# A nanobody against a threonine/serine exporter family protein

The target is a threonine/serine exporter family protein from Enterocloster aldenensis.

Target sequence, possibly a single domain: MEVSRYLDLFVDIGQAMLEAGAGIHRVEDTIYRLCGAYGLGRADIFAIRSLILVTIREDTGKSYTDSRRIYGIGTNMARLEELNALSRYICRERPEAAEIDSEKGRMRGEEDEGKI

Starting nanobody, numbered sequentially along the chain: EVQLVESGGGLVQPGGSLRLSCAASGSISSFNAMAWYRQAPGKGRELVAGILRSGATAYADSVKGRFTISRDNAKNTLYLQMNSLRPEDTAVYYCAFRKTVYERGTTTDYWGQGTLVTVSS

Modelled complex:
């Protein structure tokens, strides 16, 4: 399992939730549950309005860390609903990383082409 | 249950150094994260530095390269080494320990009472 890739995807979801106005505890809980659904290891999460810092520790003792600076927080209830639904789908169906990546890109509606 | 006591603050000239300590009344290894915050007069409290149970760290942009967060689990103490101090670092500094029970979705922050750092010539 590509722990660092899944961690990155799950922290992307948590970051998007925070930027859309989700509460801190919900953001931490969502990342924790996503990591738990894929058996990534023990998650320790520190989220505040300006930062998300996450570590996964595997039973082997190996650790993975992801950190995100948060620059702006808005209020977008439709996007929060979409992100909550995505997280529930991921926990239930446990799709492969490529499918998660595709769904996040669709939800952003971004022009990822041309960014290197 | 845990009590946190900061020490090491004081008056220092610009360019100087201080080392803050946060002594805990119990084991710090049980906390998910520990952090230093600061609050200048008339301003909101802001993160200075954080450290996860794993040892991973994060810093506010304004202190990167000048401040170092560390801990000593055997002494149940969190530290902040502050170098190249500037007048804008003047604030009351607080340590905080975060305990999260993920299964219950609960998070509790424990705070010290603060230690004053004044950077002035």
């Amino acid at each position: 399992m590509e722990v660092s890739r899944y961690l990155d995807l799950f922290v992307d979801i948590g970051q998007a939730m925070l930027e859309a106005g989700a509460g801190i505890h919900r953001v931490e809980d969502t990342i924790y549950r996503l990591c738990g659904a894929y058996g990534l290891g023990r998650a320790d999460i520190f989220a505040i309005r300006s930062l998300i810092l996450v570590t996964i520790r595997e039973d082997t003792g190996k650790s993975y860390t992801d950190s995100r600076r948060i620059y702006g927080i808005g209020t977008n209830m439709a996007r929060l609903e979409e992100l909550n639904a995505l997280s529930r789908y991921i926990c239930r169906e446990r799709p492969e990383a490529a499918e998660i990546d595709s769904e996040k890109g669709r939800m952003r509606g971004e022009e990822d082409e041309g960014k290197i | 249950e845990v009590q946190l006591v900061e020490s090491g603050g004081g008056l220092v000239q610009p360019g100087g150094s201080l080392r803050l300590s946060c002594a805990a009344s119990g084991s710090i290894s049980s906390f998910n994260a520990m952090a230093w915050y600061r609050q200048a007069p008339g301003k909101g409290r802001e993160l200075v530095a954080g450290i996860l149970r794993s040892g991973a760290t994060a810093y506010a942009d304004s202190v990167k390269g000048r401040f170092t967060i560390s801990r000593d689990n055997a002494k149940n103490t969190l530290y902040l080494q502050m170098n190249s101090l500037r007048p804008e670092d003047t604030a009351v500094y607080y340590c905080a320990f975060r305990k999260t029970v993920y299964e219950r979705g609960t998070t509790t922050d424990y705070w010290g009472q603060g230690t004053l750092v004044t950077v002035s010539s």

All structures and effects on binding described here are computed, and none is measured.

## CDR2 and the target's strands

In this model, R53K in CDR2 appears to leave the binder worse at binding the target. Binder R53 lies against target D44 and forms a salt bridge with it, despite the like charge of target R42 nearby. Lysine keeps the charge, but the variant cannot be placed reliably on the target. Perhaps the starting interface depends on arginine's broader hydrogen-bonding group.

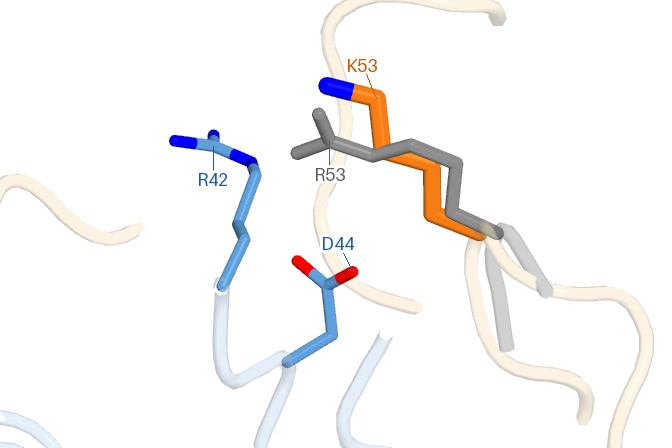
R53K beside target R42 and D44, with the old side chain gray, the new one orange and target residues blue. Here and below, any dashes link polar atoms that lie close in one sampled model; only those that persist from model to model count as bonds in the text.

The short version for S54K: much worse predicted binding. Binder S54, next along CDR2, rests on target T55 and hydrogen-bonds to it, whereas the lysine variant has no dependable binding geometry. A plausible cause is the extra positive charge close to target R42 and R57. The starting design remains the parent sequence.

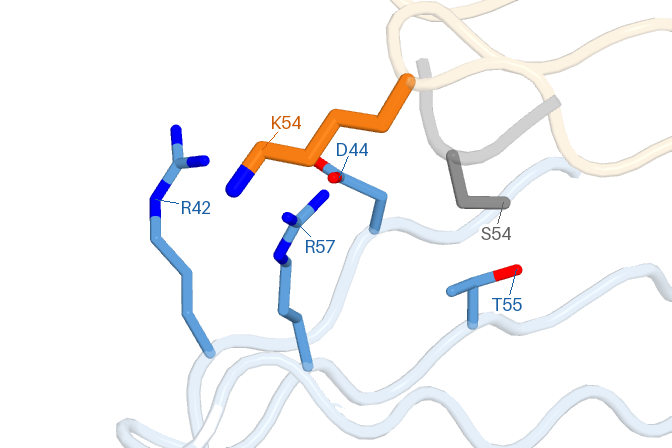
S54K with target R42, D44, T55 and R57.

## CDR2, CDR3 and the helical face

Grafting A56G and E103G onto the parent sequence greatly improves its predicted grip. Position 56 in CDR2 only grazes target L53, T55 and T65, before and after. In CDR3, the hydrogen bond from E103 to target Y32 gives way to one from the G103 backbone to target D29.

CDR2 also resettles: binder L52 gains contact with target D44, binder A58 meets target L53, and binder S54 trades its hydrogen bond to target T55 for one to D44. Binder T107 eases off target H25. Removing an acid near target D29 may help, but neither substitution can be credited separately. Both are carried forward.

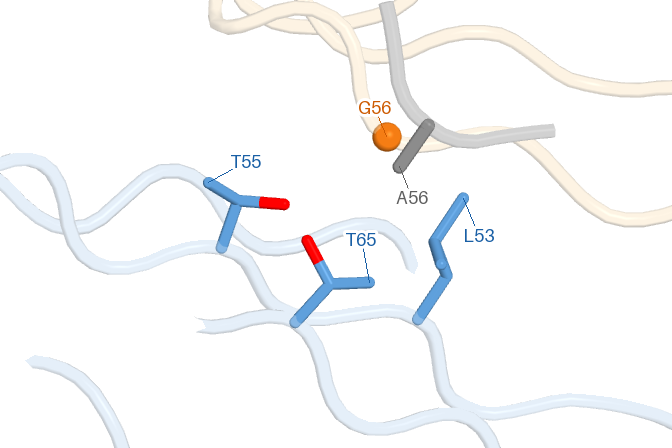
A56G with target L53, T55 and T65.

Together, R98S and T107N in CDR3 appear to make the modelled binding far worse. Binder R98 forms a salt bridge with target E28, lies against F46 and hydrogen-bonds to the backbone of A47, while binder T107 only brushes target H25 and E28. No convincing complex emerges for the variant. Losing the arginine is the likelier cause, although the pair does not isolate it.

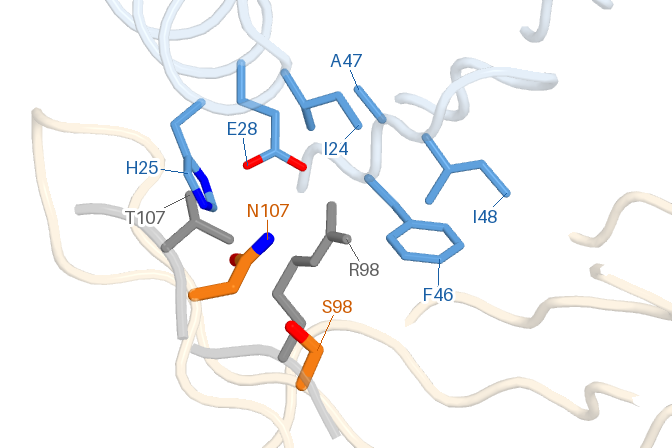
R98S and T107N with target H25, E28, F46 and A47.

For G105P, the prediction is essentially no change in binding. Binder G105, in CDR3, hardly reaches target H25, and the proline ring makes fuller contact with it. That added contact brings no evident benefit, so the parent sequence keeps glycine.

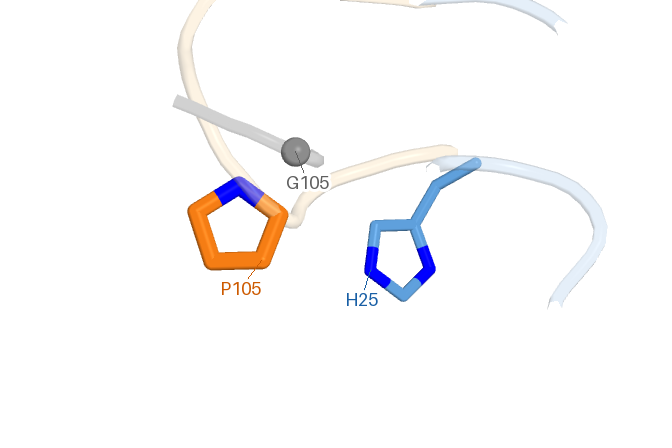
G105P beside target H25.

Putting L52H and T100N into the parent sequence sharply loosens its predicted hold. Binder L52, in CDR2, nestles against the target's strands at D44, I45, F46, L53, V54 and T55, and binder T100, in CDR3, hydrogen-bonds to target E28. The variant finds no reliable placement. A polar ring probably suits the leucine's largely hydrophobic site poorly, but either substitution could contribute.

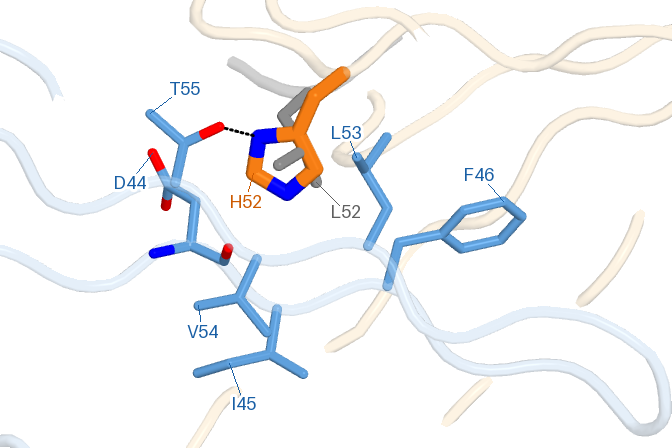
L52H among target D44, I45, F46, L53, V54 and T55.

As modelled, Y102D leaves the nanobody a far poorer binder. This CDR3 tyrosine bridges helix and strand, lying against target E28, Y32 and I45 and hydrogen-bonding to the I45 backbone. With aspartate, the arrangement of the complex is uncertain. The short side chain presumably cannot span that gap, and it brings negative charge toward target E28.

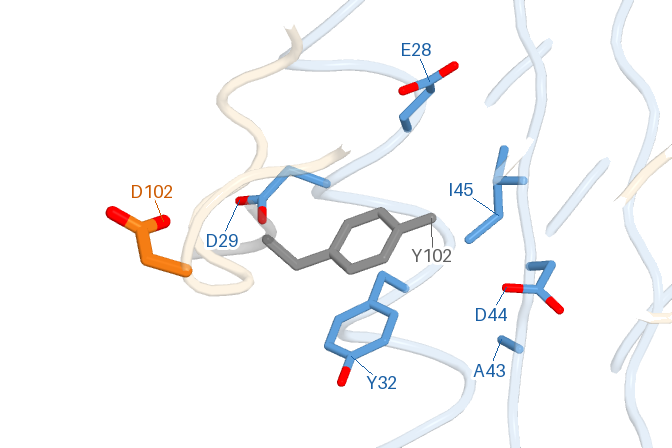
Y102D laid onto the parent's pose, with target E28, Y32 and I45.

## The strand surface around target D44 and I45

For L52Y, the predicted result is much weaker binding. Binder L52 fits against target F46, L53, V54 and their neighbours, and the tyrosine variant yields no trustworthy complex. Tyrosine offers plenty of nonpolar surface, so the trouble may lie in its long, flat shape or its hydroxyl.

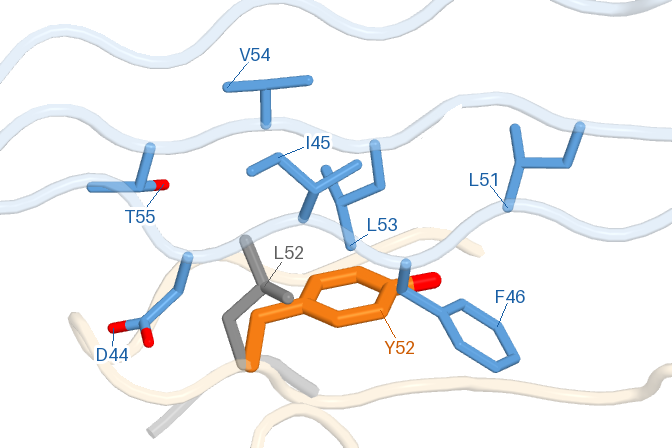
L52Y superposed on the parent's pose, with target D44, F46, L53, V54 and T55.

Introducing N32E in CDR1 is predicted to weaken the grip severely. Binder N32 hydrogen-bonds to the backbone of target I45, and the variant's contacts cannot be assigned with confidence. Unlike asparagine, a charged glutamate side chain cannot donate a hydrogen bond, and it would sit near target D44. Either feature could account for the loss.

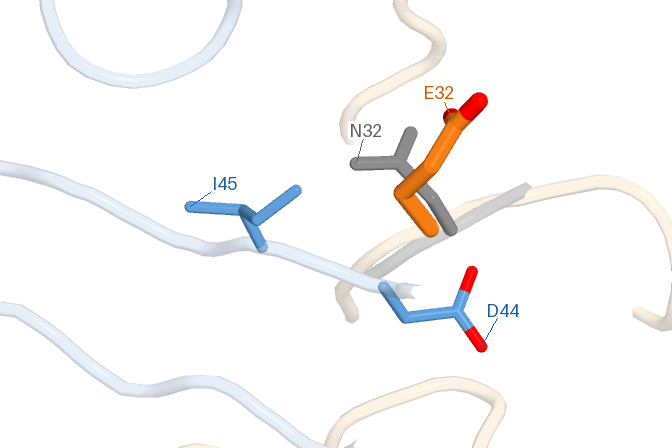
N32E laid onto the parent's pose, beside target D44 and I45.

On the current parent sequence, R53K appears to leave computed binding no better or worse. The arginine's salt bridge to target D44 disappears, and lysine only skims that residue. The same substitution hurts the starting design, which suggests that the interface with A56G and E103G relies less on this bridge. The binder keeps R53.

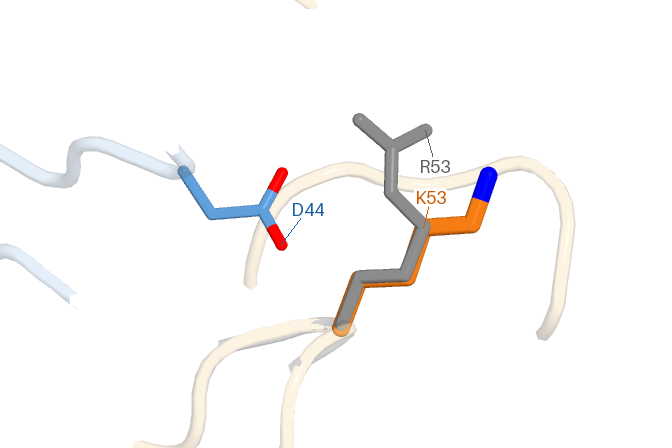
R53K beside target D44.

## The helix at target I24 and H25

In short, T107Y is expected to give better binding. Binder T107, in CDR3, makes only glancing contact with target H25 and E28, whereas tyrosine settles against target I24 and H25. The larger ring seems to reach helical surface that threonine leaves uncovered, and both isoleucine and histidine are reasonable partners for an aromatic face. T107Y joins the parent sequence.

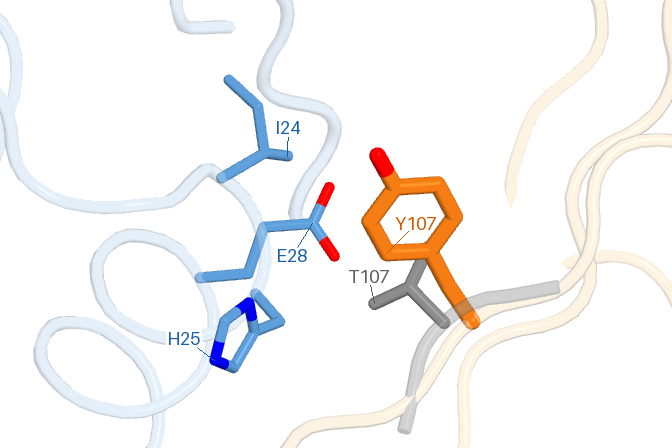
T107Y with target I24, H25 and E28.

## Across the strands toward target T55 and R57

Building L52D into this parent greatly loosens its predicted grip. Binder L52 covers target D44, F46, L53, V54 and T55, and the aspartate variant has no well-defined position on them. Burying a carboxylate among hydrophobic residues, right beside the target's own D44, is probably costly.

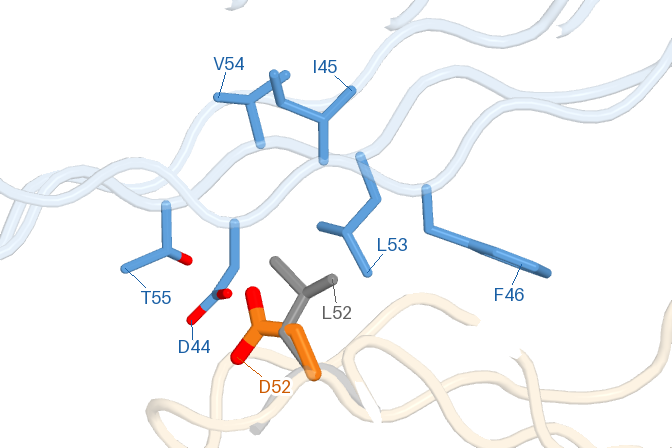
L52D overlaid on the parent's pose, with target D44, F46, L53, V54 and T55.

In the model, N32H with G56L appears to leave binding much worse. In the parent, binder N32 bonds to the backbone of target I45, and binder G56 lies just at the edge of target L53, T55 and T65. The variant gives no credible complex. Histidine may miss the hydrogen bond, or leucine may crowd CDR2 against the strands, and the two effects cannot be separated.

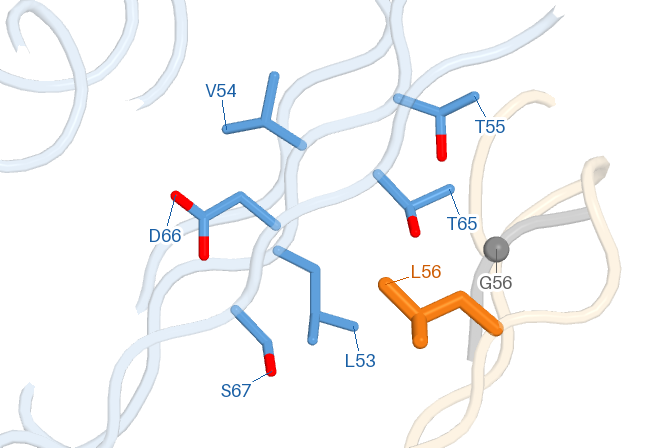
G56L with target L53, T55, T65 and S67.

The short version for S54L: better predicted binding. Binder S54 touches target T55 and hydrogen-bonds to D44 through both side chain and backbone. Leucine gives up the side-chain bond, keeps the backbone one and spreads across target R42, A43, D44, T55 and R57. New backbone hydrogen bonds link binder L54 to target R57 and binder G56 to target T55.

Arginines have nonpolar stems that an uncharged side chain can lie against, which may explain why leucine fares so differently from lysine here, although the parent sequences also differ. S54L is carried forward.

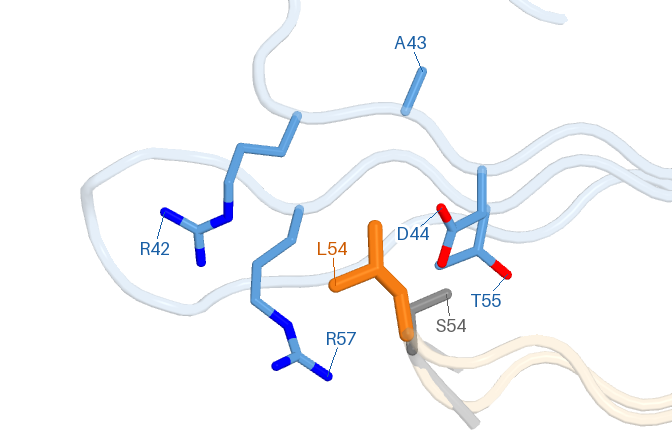
S54L with target R42, A43, D44, T55 and R57.

## Around target F46

Swapping in R98K loosens the parent's predicted hold on the target. In this CDR3 position, lysine preserves the salt bridge to target E28 and the contact with F46, but loses the hydrogen bond to the A47 backbone. Binder T100 also loses its bond to target E28, and binder Y107 its contact with target I24, while binder L47 replaces A35 against target F46. Charge alone seems insufficient, and arginine's branched head may be needed to tie helix and strand together.

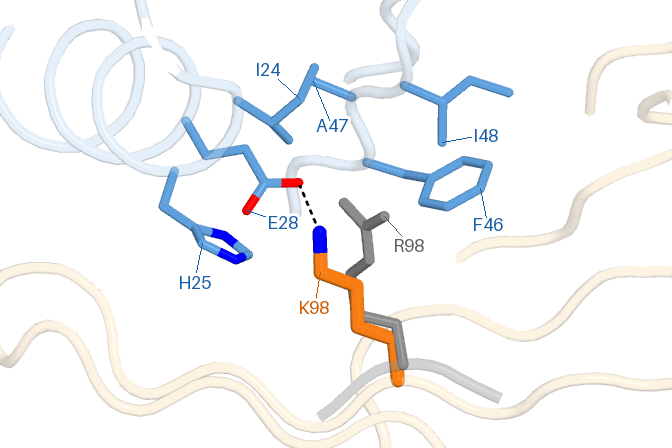
R98K with target I24, E28, F46 and A47.

By computation, L52S leaves the binder far worse at holding the target. Serine makes a hydrogen bond to target T55 but gives up the leucine's broad contact with the strands. Binder L54 also comes away from target R42 and A43, and binder N32 switches its bond from the target's I45 backbone to D44. The new polar contact is apparently poor compensation for the lost packing.

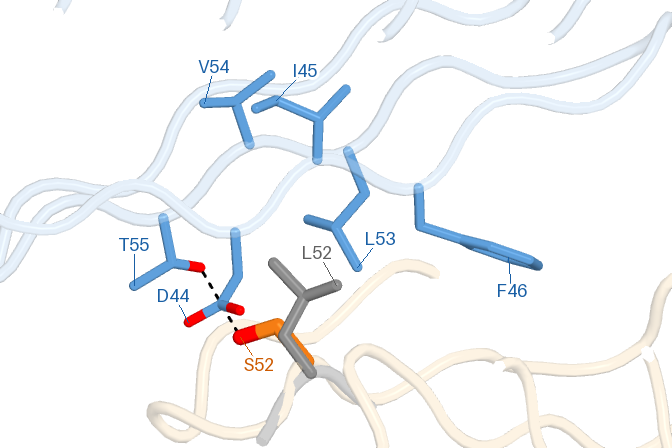
L52S among target D44, I45, F46, L53, V54 and T55.

For L52F, the expectation is much worse binding. Phenylalanine is hydrophobic like the leucine that sits against target F46, L53 and V54, yet the variant cannot be positioned with any certainty. Taken with the tyrosine result, this suggests that size and shape matter here as well as hydrophobicity.

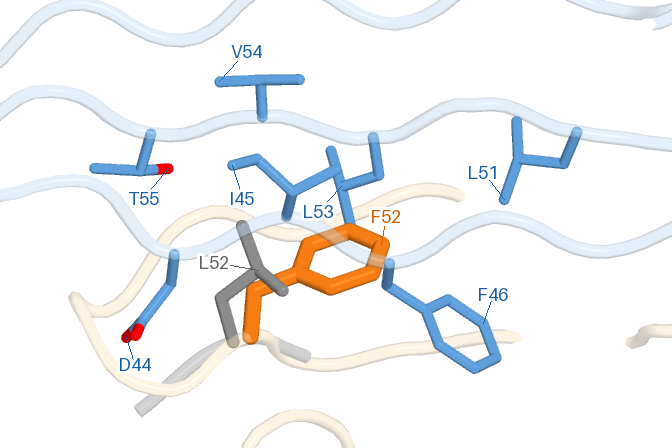
L52F laid onto the parent's pose, with target D44, F46, L53, V54 and T55.

Grafting L52P and G56V onto the parent sequence drastically weakens its modelled grip. The parent uses L52 to cover the strands and the G56 backbone to bond to target T55, while the variant has no clear binding mode. Proline and valine both restrict the backbone and could distort CDR2, though their separate effects are unknown.

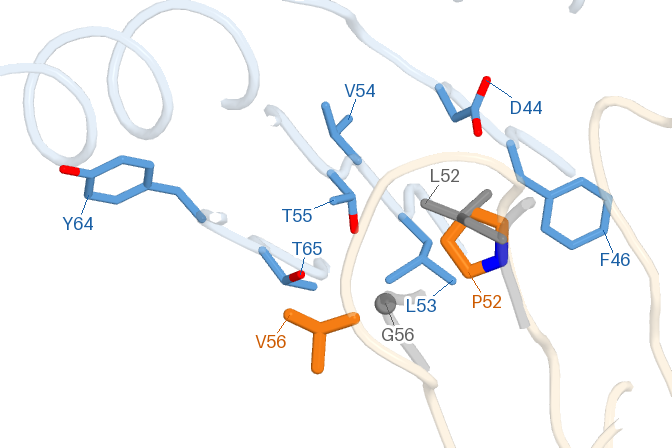
L52P and G56V with target D44, F46, L53, T55 and T65.

## The CDR3 rim

In this model, R104F appears to leave binding about where it is. Both arginine and phenylalanine scarcely reach target D29, so this binder side chain probably contributes little. Binder G103 gains a backbone hydrogen bond to target R33 without an evident benefit, and the substitution is not kept.

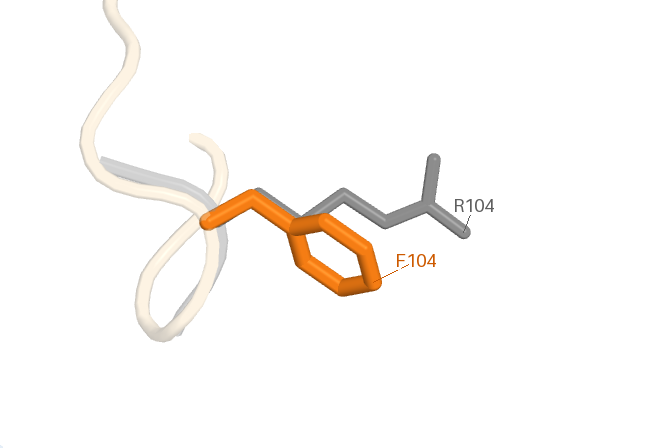
R104F, with no target residue close enough to be drawn.

## The whole interface

The best design carries S54L, A56G, E103G and T107Y. It is predicted to bind far better than the starting nanobody, and its interface is modelled with confidence.

Final sequence: EVQLVESGGGLVQPGGSLRLSCAASGSISSFNAMAWYRQAPGKGRELVAGILRLGGTAYADSVKGRFTISRDNAKNTLYLQMNSLRPEDTAVYYCAFRKTVYGRGTYTDYWGQGTLVTVSS

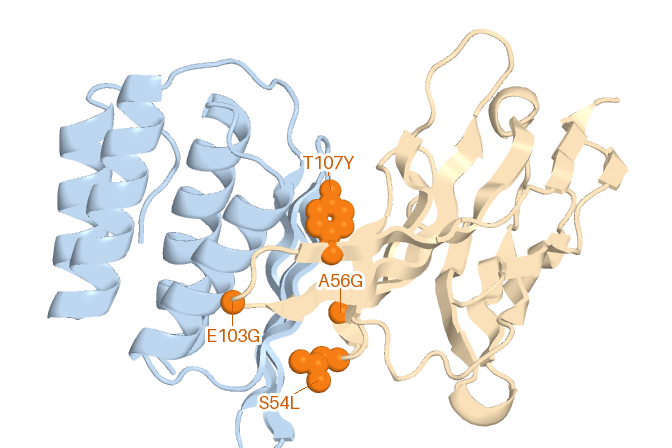
The final complex, with the target pale blue, the binder pale orange and side chains that differ from the start as orange spheres.

On the target's strands, the predictions favor leucine at binder positions 52 and 54. Position 52 is especially selective, with aromatic, acidic and small polar replacements each faring far worse. L54 extends the packing toward target R42 and R57, supported by backbone hydrogen bonds from itself and binder G56. Binder A33 and A35 meet target F46, binder Y37, L47 and A58 cover target I48, L51 and L53, and binder D61 pairs with target R69, although no variant tests these binder positions.

Between strand and helix, the predictions favor arginine at binder position 98 and tyrosine at 102, each combining packing with a hydrogen bond to the target's backbone, along with a neutral amide at 32. On the helix, they favor tyrosine at 107 against target I24 and H25. Glycines at binder positions 56 and 103 are supported as a pair.

The changes to avoid, on these predictions, are acids at binder positions 32, 52 and 102, and lysine at 54 or 98. Arginine is the safer choice at 53, where tolerance of lysine depends on the rest of the sequence, while phenylalanine at 104 and proline at 105 make little predicted difference.